# Side-chain swaps in a nanobody against a bacterial DOPA-dioxygenase-like protein

The starting design was a nanobody (VHH), modelled with its CDR2 and CDR3 loops against a bacterial DOPA-dioxygenase-like protein.

Target: MNKKTDITGFHAHIYFDTVSREAAARIREGLGAKFDVRLGRWHEQRVGPHPKSMYQVAFLPHQFGEVVPWLMVNREGLDILVHPETGDDVKDHTDNSLWLGEKLPLNIEFLQRLKTI

Starting nanobody: QVQLQESGGGLVQPGGSLRLSCAASGFTISDYAMSWVRQAPGEGREWVSGISRSGAWIDYADSVKGRFTIARDNVKNTLYLLMDSLKSDDTAVYYCAKGSGKAWGYDPNEYASWGQGTQVTVSS

Modelled complex:
Amino acid sequence: MNKKTDITGFHAHIYFDTVSREAAARIREGLGAKFDVRLGRWHEQRVGPHPKSMYQVAFLPHQFGEVVPWLMVNREGLDILVHPETGDDVKDHTDNSLWLGEKLPLNIEFLQRLKTI
Amino acid sequence: QVQLQESGGGLVQPGGSLRLSCAASGFTISDYAMSWVRQAPGEGREWVSGISRSGAWIDYADSVKGRFTIARDNVKNTLYLLMDSLKSDDTAVYYCAKGSGKAWGYDPNEYASWGQGTQVTVSS
Repeated sequence: MNKKTDITGFHAHIYFDTVSREAAARIREGLGAKFDVRLGRWHEQRVGPHPKSMYQVAFLPHQFGEVVPWLMVNREGLDILVHPETGDDVKDHTDNSLWLGEKLPLNIEFLQRLKTI
Repeated sequence: QVQLQESGGGLVQPGGSLRLSCAASGFTISDYAMSWVRQAPGEGREWVSGISRSGAWIDYADSVKGRFTIARDNVKNTLYLLMDSLKSDDTAVYYCAKGSGKAWGYDPNEYASWGQGTQVTVSS
């Protein structure tokens, strides 16, 4: 066990493309209406390790049992990455990750470079 | 129905402080996420700060972190923005914006309910 095993929060990344952007907007509206979460910016262009357009949702550990099941049944076929915040971004996006739908190819090398900054 | 009235703006010197107020009517402020958004002359709208329904999520634009504080008074049904160490770049009209639910968002275009705004001018 490393020194930081506590989960301080979770992120969900809702991935979309031009065709599914309206579905992503419906999911976003539902999340903000039902849950006390942080809705991140729309990223129409690729950013960070993410291979497609997406937005991030941040939520607290006690919300996991409500937010994630809601996403499971309301994702409208969109792929979603759910990961904890443990202090180890590489592990959080790999070993510690949970995928709803298809697992997408993340740019893990990008995360490894940020770890050295 | 839903009304938001900002106040507390004015002319201030660099390094000065202001407290903006947003009086809400037609809804209960503690039922919704709320944000401050600003618009400088000739610029697009910039999200400044947000507070989620429960207050569990509070954030600030990088340009104002450490200088601005969002707060709300549920008894007075009022949202505040405490602004310290003001800079010329903070010159803008400041708007209070009501979220549609429990979470705020960074994109000003996602807000449908706004006040008229209050002018903040920081002049050297």

All structures and binding outcomes described here were computed, and none was measured. Residues are numbered sequentially along each chain, without an antibody numbering scheme.

In CDR2, S52 and S54 hydrogen-bonded to the target's loop residue D36, W57 lay across the neighbouring strands, and D59 formed a salt bridge with target R38. In CDR3, the backbones of K102 and A103 bonded to that of G32 in a target helix. Binder W104 rested on target R38, Y106 covered target L39 to R41, and E110 reached target R28 and W42. Each variant was made from the best design so far, called the template.

## 1. G101E and D107P

Together, G101E and D107P were predicted to diminish binding greatly. In CDR3, G101 had grazed the target helix at G32 and A33, while D107 had no lasting partner. The variant could not be placed reliably, so crowding by glutamate and loop distortion by proline remained only possibilities.

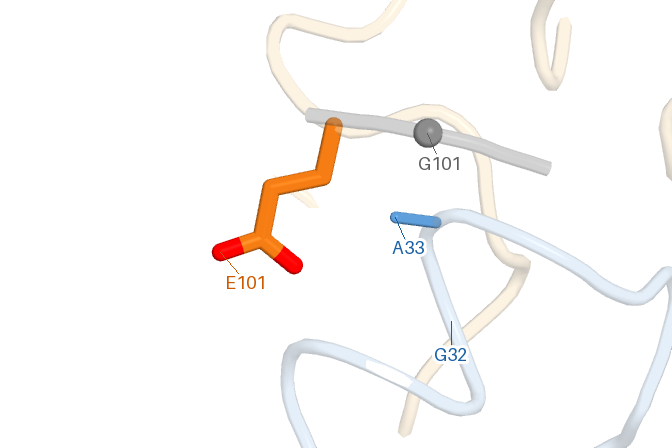
G101E beside target G32 and A33, with the old residue gray, the new one orange and the target blue. Each close-up shows one of several predicted models, with close polar atoms joined by dashes; the text follows the consensus of the predictions, so the two can differ.

## 2. A103S and W104F

With A103S and W104F in CDR3, computed binding went down. Serine kept alanine's contacts with target G32, V37 and L39 and added hydrogen bonds to the backbone of F35 and V37. Phenylalanine gave up tryptophan's contact with target R38 and only brushed L39. That loss, or the cost of burying a hydroxyl, may have outweighed the new bonds.

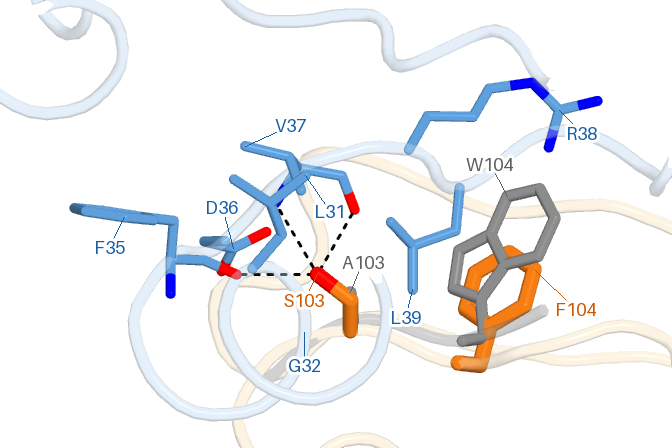
A103S and W104F with target G32 and the stretch from F35 to L39.

## 3. R53A and Y106W

The variant carrying R53A and Y106W came out ahead in the prediction and became the template. In CDR2, arginine had scarcely reached target D36, whereas alanine bonded to it through its backbone. In CDR3, tryptophan kept tyrosine's contacts with target G40 and R41, reached R38 and hydrogen-bonded to the L39 backbone. Meanwhile, binder K102 lost target K34, and W104 lost target R38. Either swap could have supplied the gain.

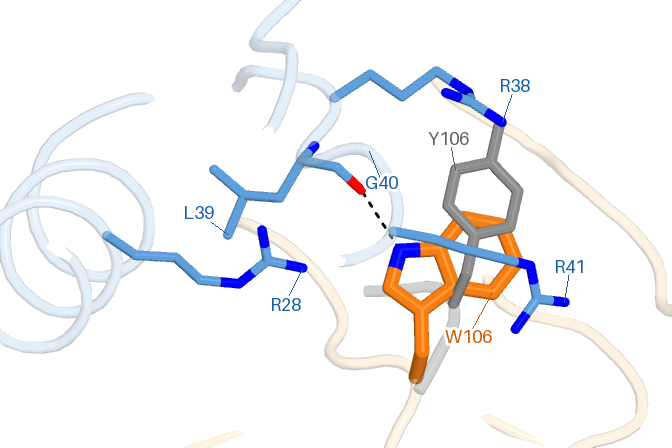
Y106W among target R28, R38, L39, G40 and R41.

## 4. G101S

G101S alone made the modelled interaction far weaker. Glycine had sat at the surface of target G32 and A33, and with serine no dependable arrangement of the complex emerged. Since even this small side chain was costly, the position probably needed glycine's lack of bulk or its backbone freedom.

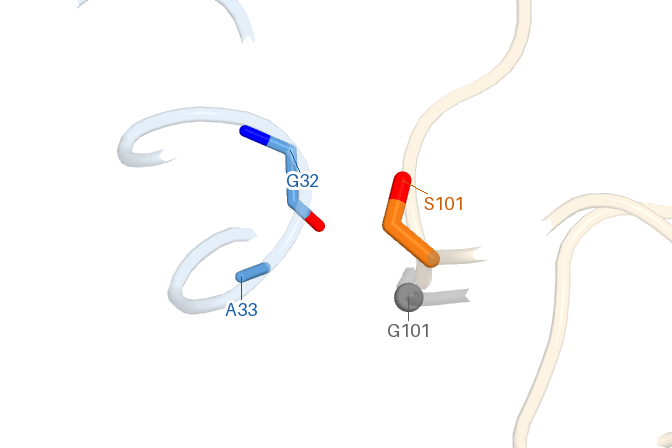
G101S next to target G32 and A33.

## 5. K102G and A103P

Computed binding fell steeply with K102G and A103P. Both original residues had bonded to the backbone of target G32, and the variant's position on the target was uncertain. Proline has no amide hydrogen to donate and glycine loosens a loop, so either might have disrupted that pairing.

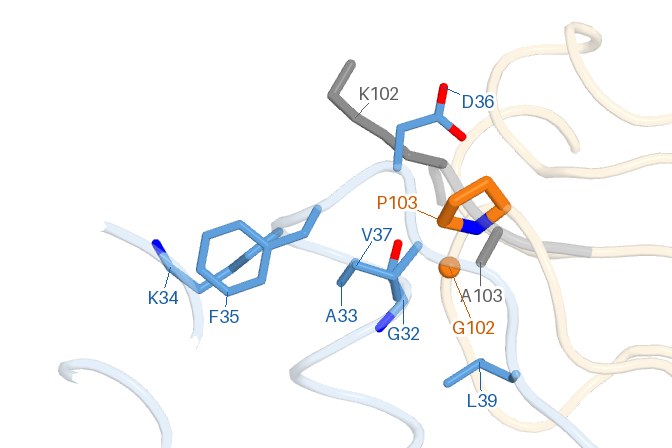
K102G and A103P with target G32 to V37 and L39.

## 6. K102L

K102L was predicted to be harmless, though it brought no gain and the template kept lysine. Leucine preserved the backbone bond to target G32 and the contact with F35, and also leaned on K34 and D36, while binder W106 lost target R38. The positive charge at 102 therefore seemed dispensable.

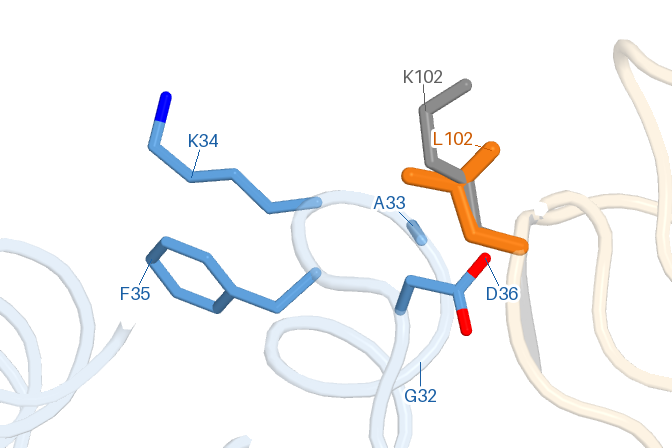
K102L alongside target G32 to D36.

## 7. S100K

S100K was predicted to boost binding and joined the template. Neither residue at this CDR3 position held a persistent contact with the target. Elsewhere, binder K102 regained target K34 and E110 recovered its salt bridge to target R28, while W106 lost target R38. The benefit was presumably indirect, perhaps through loop shape or charge.

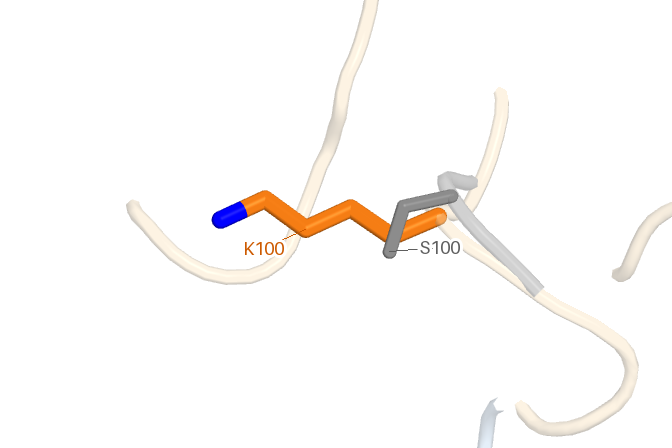
S100K, with no target residue near enough to be drawn.

## 8. S54K and E110D

The pair S54K and E110D came out far behind in the prediction. Lysine kept the backbone bond to target D36 but replaced serine's hydroxyl bond with simple packing, and binder A53 also lost its bond to D36. Aspartate, a carbon shorter than glutamate, no longer bridged to target R28. Both loops lost polar contacts, so the cost could not be assigned to one swap.

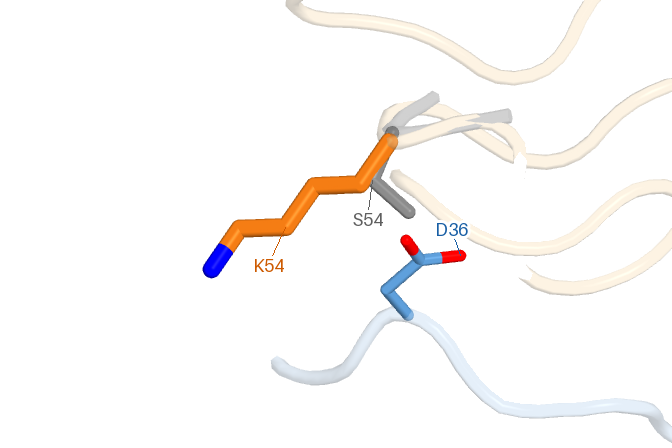
S54K beside target D36.

## 9. G55L and K102H

The modelled interaction became much weaker with G55L and K102H. In CDR2, leucine only skimmed target D36, as glycine had. Histidine kept the bond to target G32, lost contact with K34 and bonded to the A33 backbone. These modest changes did not explain so large a drop.

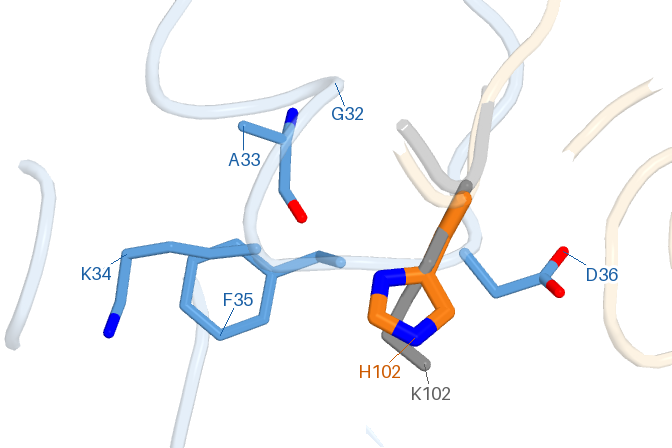
K102H with target G32, A33, K34, F35 and D36.

## 10. W106Y and P108D

Computed binding went up with W106Y and P108D, and both were carried forward. The restored tyrosine lay against target G40 and R41, giving up tryptophan's bond to the L39 backbone. Binder position 108 had no regular target partner before or after. The contacts left the gain unexplained, although replacing proline may have let CDR3 settle differently.

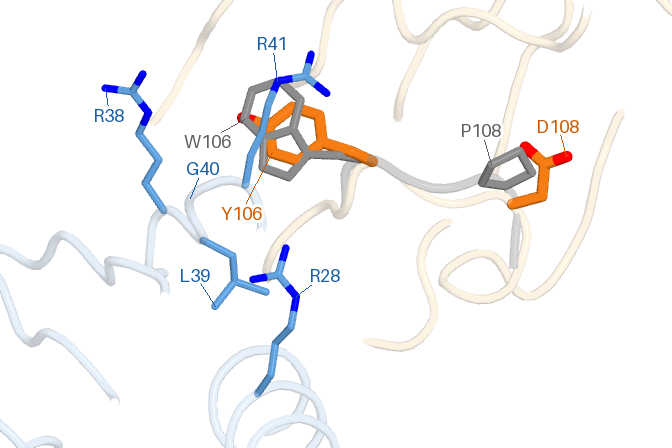
W106Y and P108D with target R28 and R38 to R41.

## 11. S52N and G55D

In CDR2, S52N with G55D was predicted to be harmful. Asparagine still bonded to target D36 and also reached the V37 backbone, while aspartate lost glycine's faint contact with D36. Binder W57 gained contact with D36, but binder A53 and K102 lost theirs. The larger residue at 52 may have disturbed this cluster, or the added negative charge may have repelled the target's aspartate.

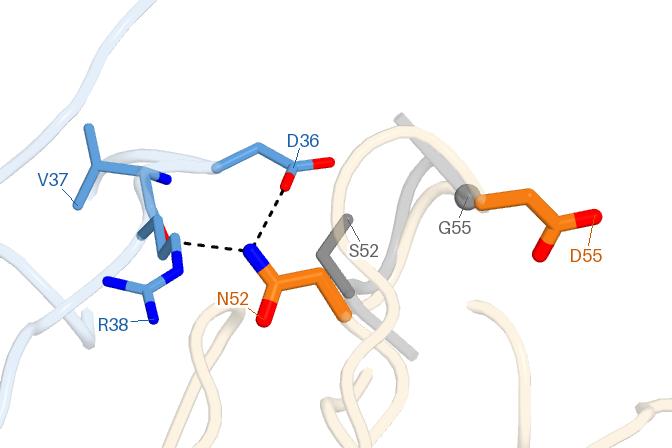
S52N and G55D near target D36, V37 and R38.

## 12. W57I and Y106L

W57I and Y106L sent computed binding sharply down. Tryptophan had bonded to the backbone of target D36 and covered V37, R38 and A58 to L60, of which isoleucine retained only R38. Leucine at 106 kept target R41 but lost G40. Smaller, branched side chains apparently could not replace the broad aromatic faces, though the two swaps were not tested separately.

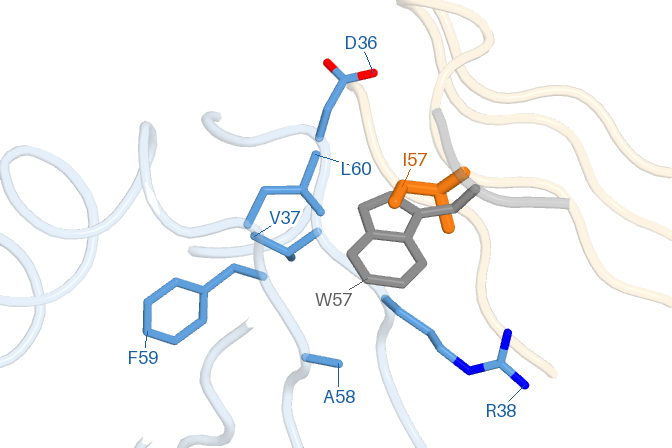
W57I against target D36 to R38 and A58 to L60.

## 13. G101L and E110W

A variant with G101L and E110W fell far behind the template in the prediction. Leucine pressed against target E29, G32 and A33, where glycine had made little contact, and tryptophan traded the R28 salt bridge for packing against target R28 and L39. Binder K102 and A103 stopped resting on target D36 and G32, respectively, suggesting that the added bulk displaced the loop.

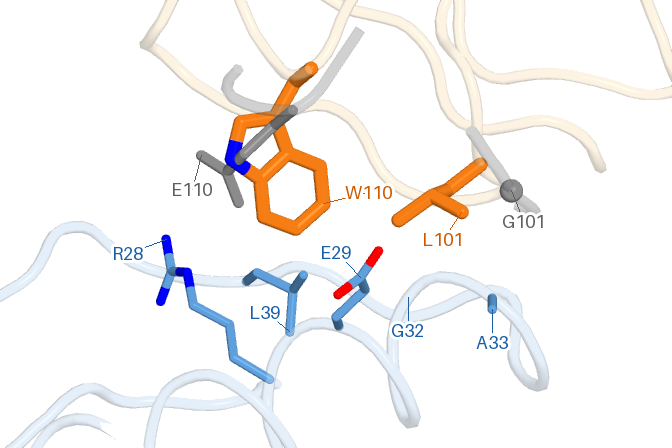
G101L and E110W with target R28, E29, G32, A33 and L39.

## 14. A103N

On its own, A103N was predicted to be very harmful. Asparagine stayed against target V37 and L39 and bonded to the backbone of F35 and V37, but lost both the backbone bond and the packing at G32. Binder A53 also lost its bond to target D36, which W57 now touched. The site seemed too tight and nonpolar to take an amide without shifting the loop.

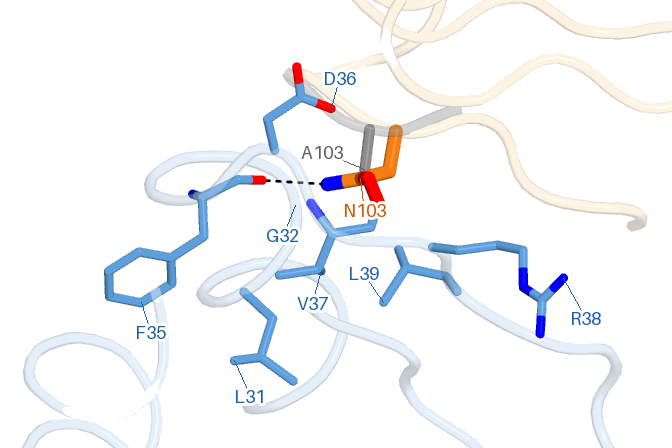
A103N amid target L31, G32 and F35 to L39.

## 15. A53G and A103S

With A53G and A103S, the modelled interaction got weaker. Glycine retained the backbone bond to target D36, and serine again added bonds to target F35 and V37 while keeping alanine's contacts. This second setback involving serine was consistent with a preference for a methyl group at 103, although extra flexibility at 53 could also have contributed.

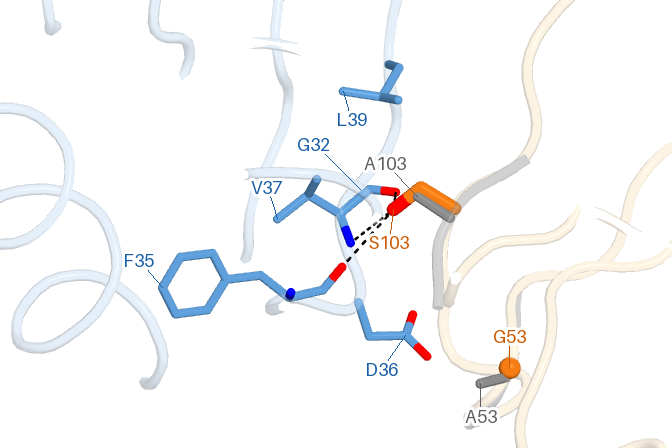
A53G and A103S with target G32, F35, D36, V37 and L39.

## 16. S52T and A56R

The CDR2 swaps S52T and A56R were predicted to diminish binding. Threonine preserved the hydrogen bond to target D36, and arginine settled on target L60, which alanine had only grazed. The contacts offered no clear cause for the decline.

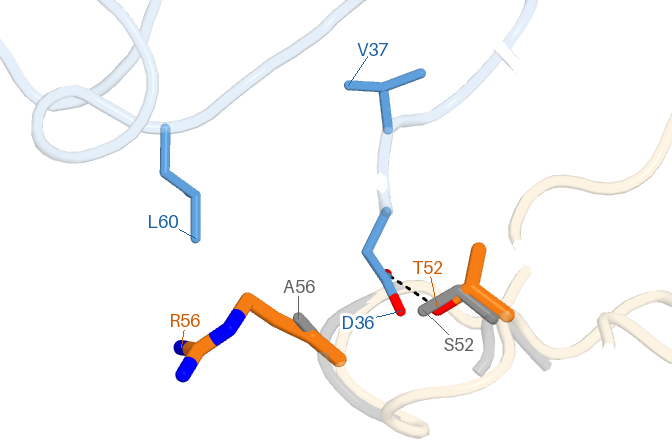
S52T and A56R near target D36, V37 and L60.

## 17. W57A and A103L

Computed binding dropped heavily with W57A and A103L, and the complex could not be modelled with confidence. Alanine removed the ring that had spanned the target's strands, while leucine added bulk where a methyl group had fitted among target G32, V37 and L39. Either change might have been enough.

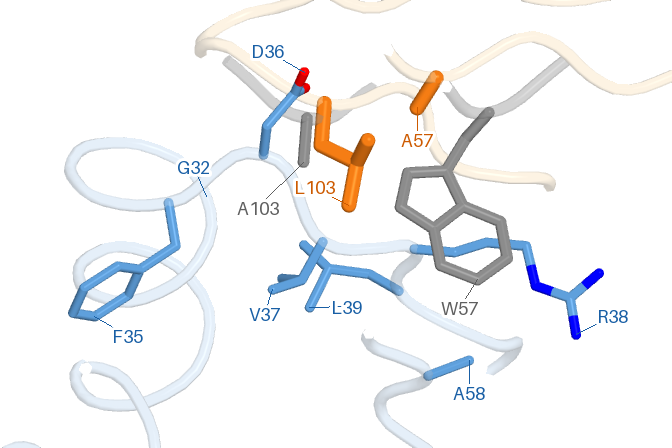
W57A and A103L with target G32, F35 to L39 and A58.

## What the target favored

The best design was variant 10, which differed from the start by R53A, S100K and P108D. It came out far ahead of the start in the prediction, with a confidently modelled interface.

Final nanobody: QVQLQESGGGLVQPGGSLRLSCAASGFTISDYAMSWVRQAPGEGREWVSGISASGAWIDYADSVKGRFTIARDNVKNTLYLLMDSLKSDDTAVYYCAKGKGKAWGYDDNEYASWGQGTQVTVSS

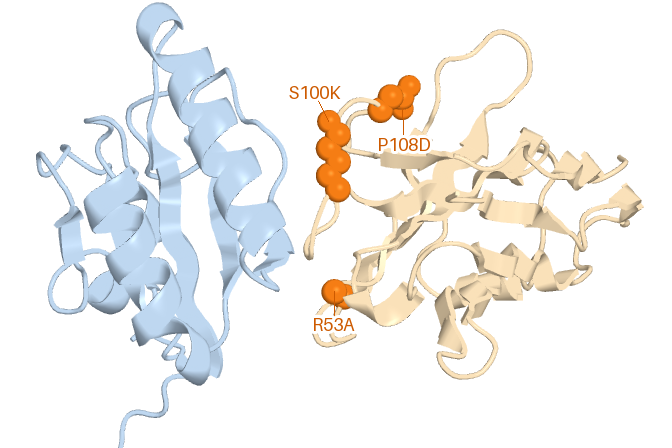
The final complex, with the target pale blue, the binder pale orange and the side chains that differ from the start as orange spheres.

In CDR2, the predictions favored small residues around target D36, with serine hydroxyls at 52 and 54 and backbone bonds from A53 and S54. Beside them, the best design kept a broad tryptophan at 57 over the strands and an acidic D59 opposite target R38.

In CDR3, they favored glycine at 101 and alanine at 103, with the backbones of 102 and 103 bonded to target G32. Lysine and leucine served about equally at 102. An aromatic ring at 106 over target G40 and R41, and a glutamate at 110 long enough to reach target R28, completed the interface. K100 helped without a direct contact, whereas A53 and D108 were favored only as members of paired swaps.

The clearest things to avoid were a side chain at 101 and a larger polar residue at 103. Variants that removed W57 or E110, or enlarged the residues around target D36, also fared poorly, though always alongside a second swap. Extra hydrogen bonds and packing did not by themselves ensure stronger predicted binding.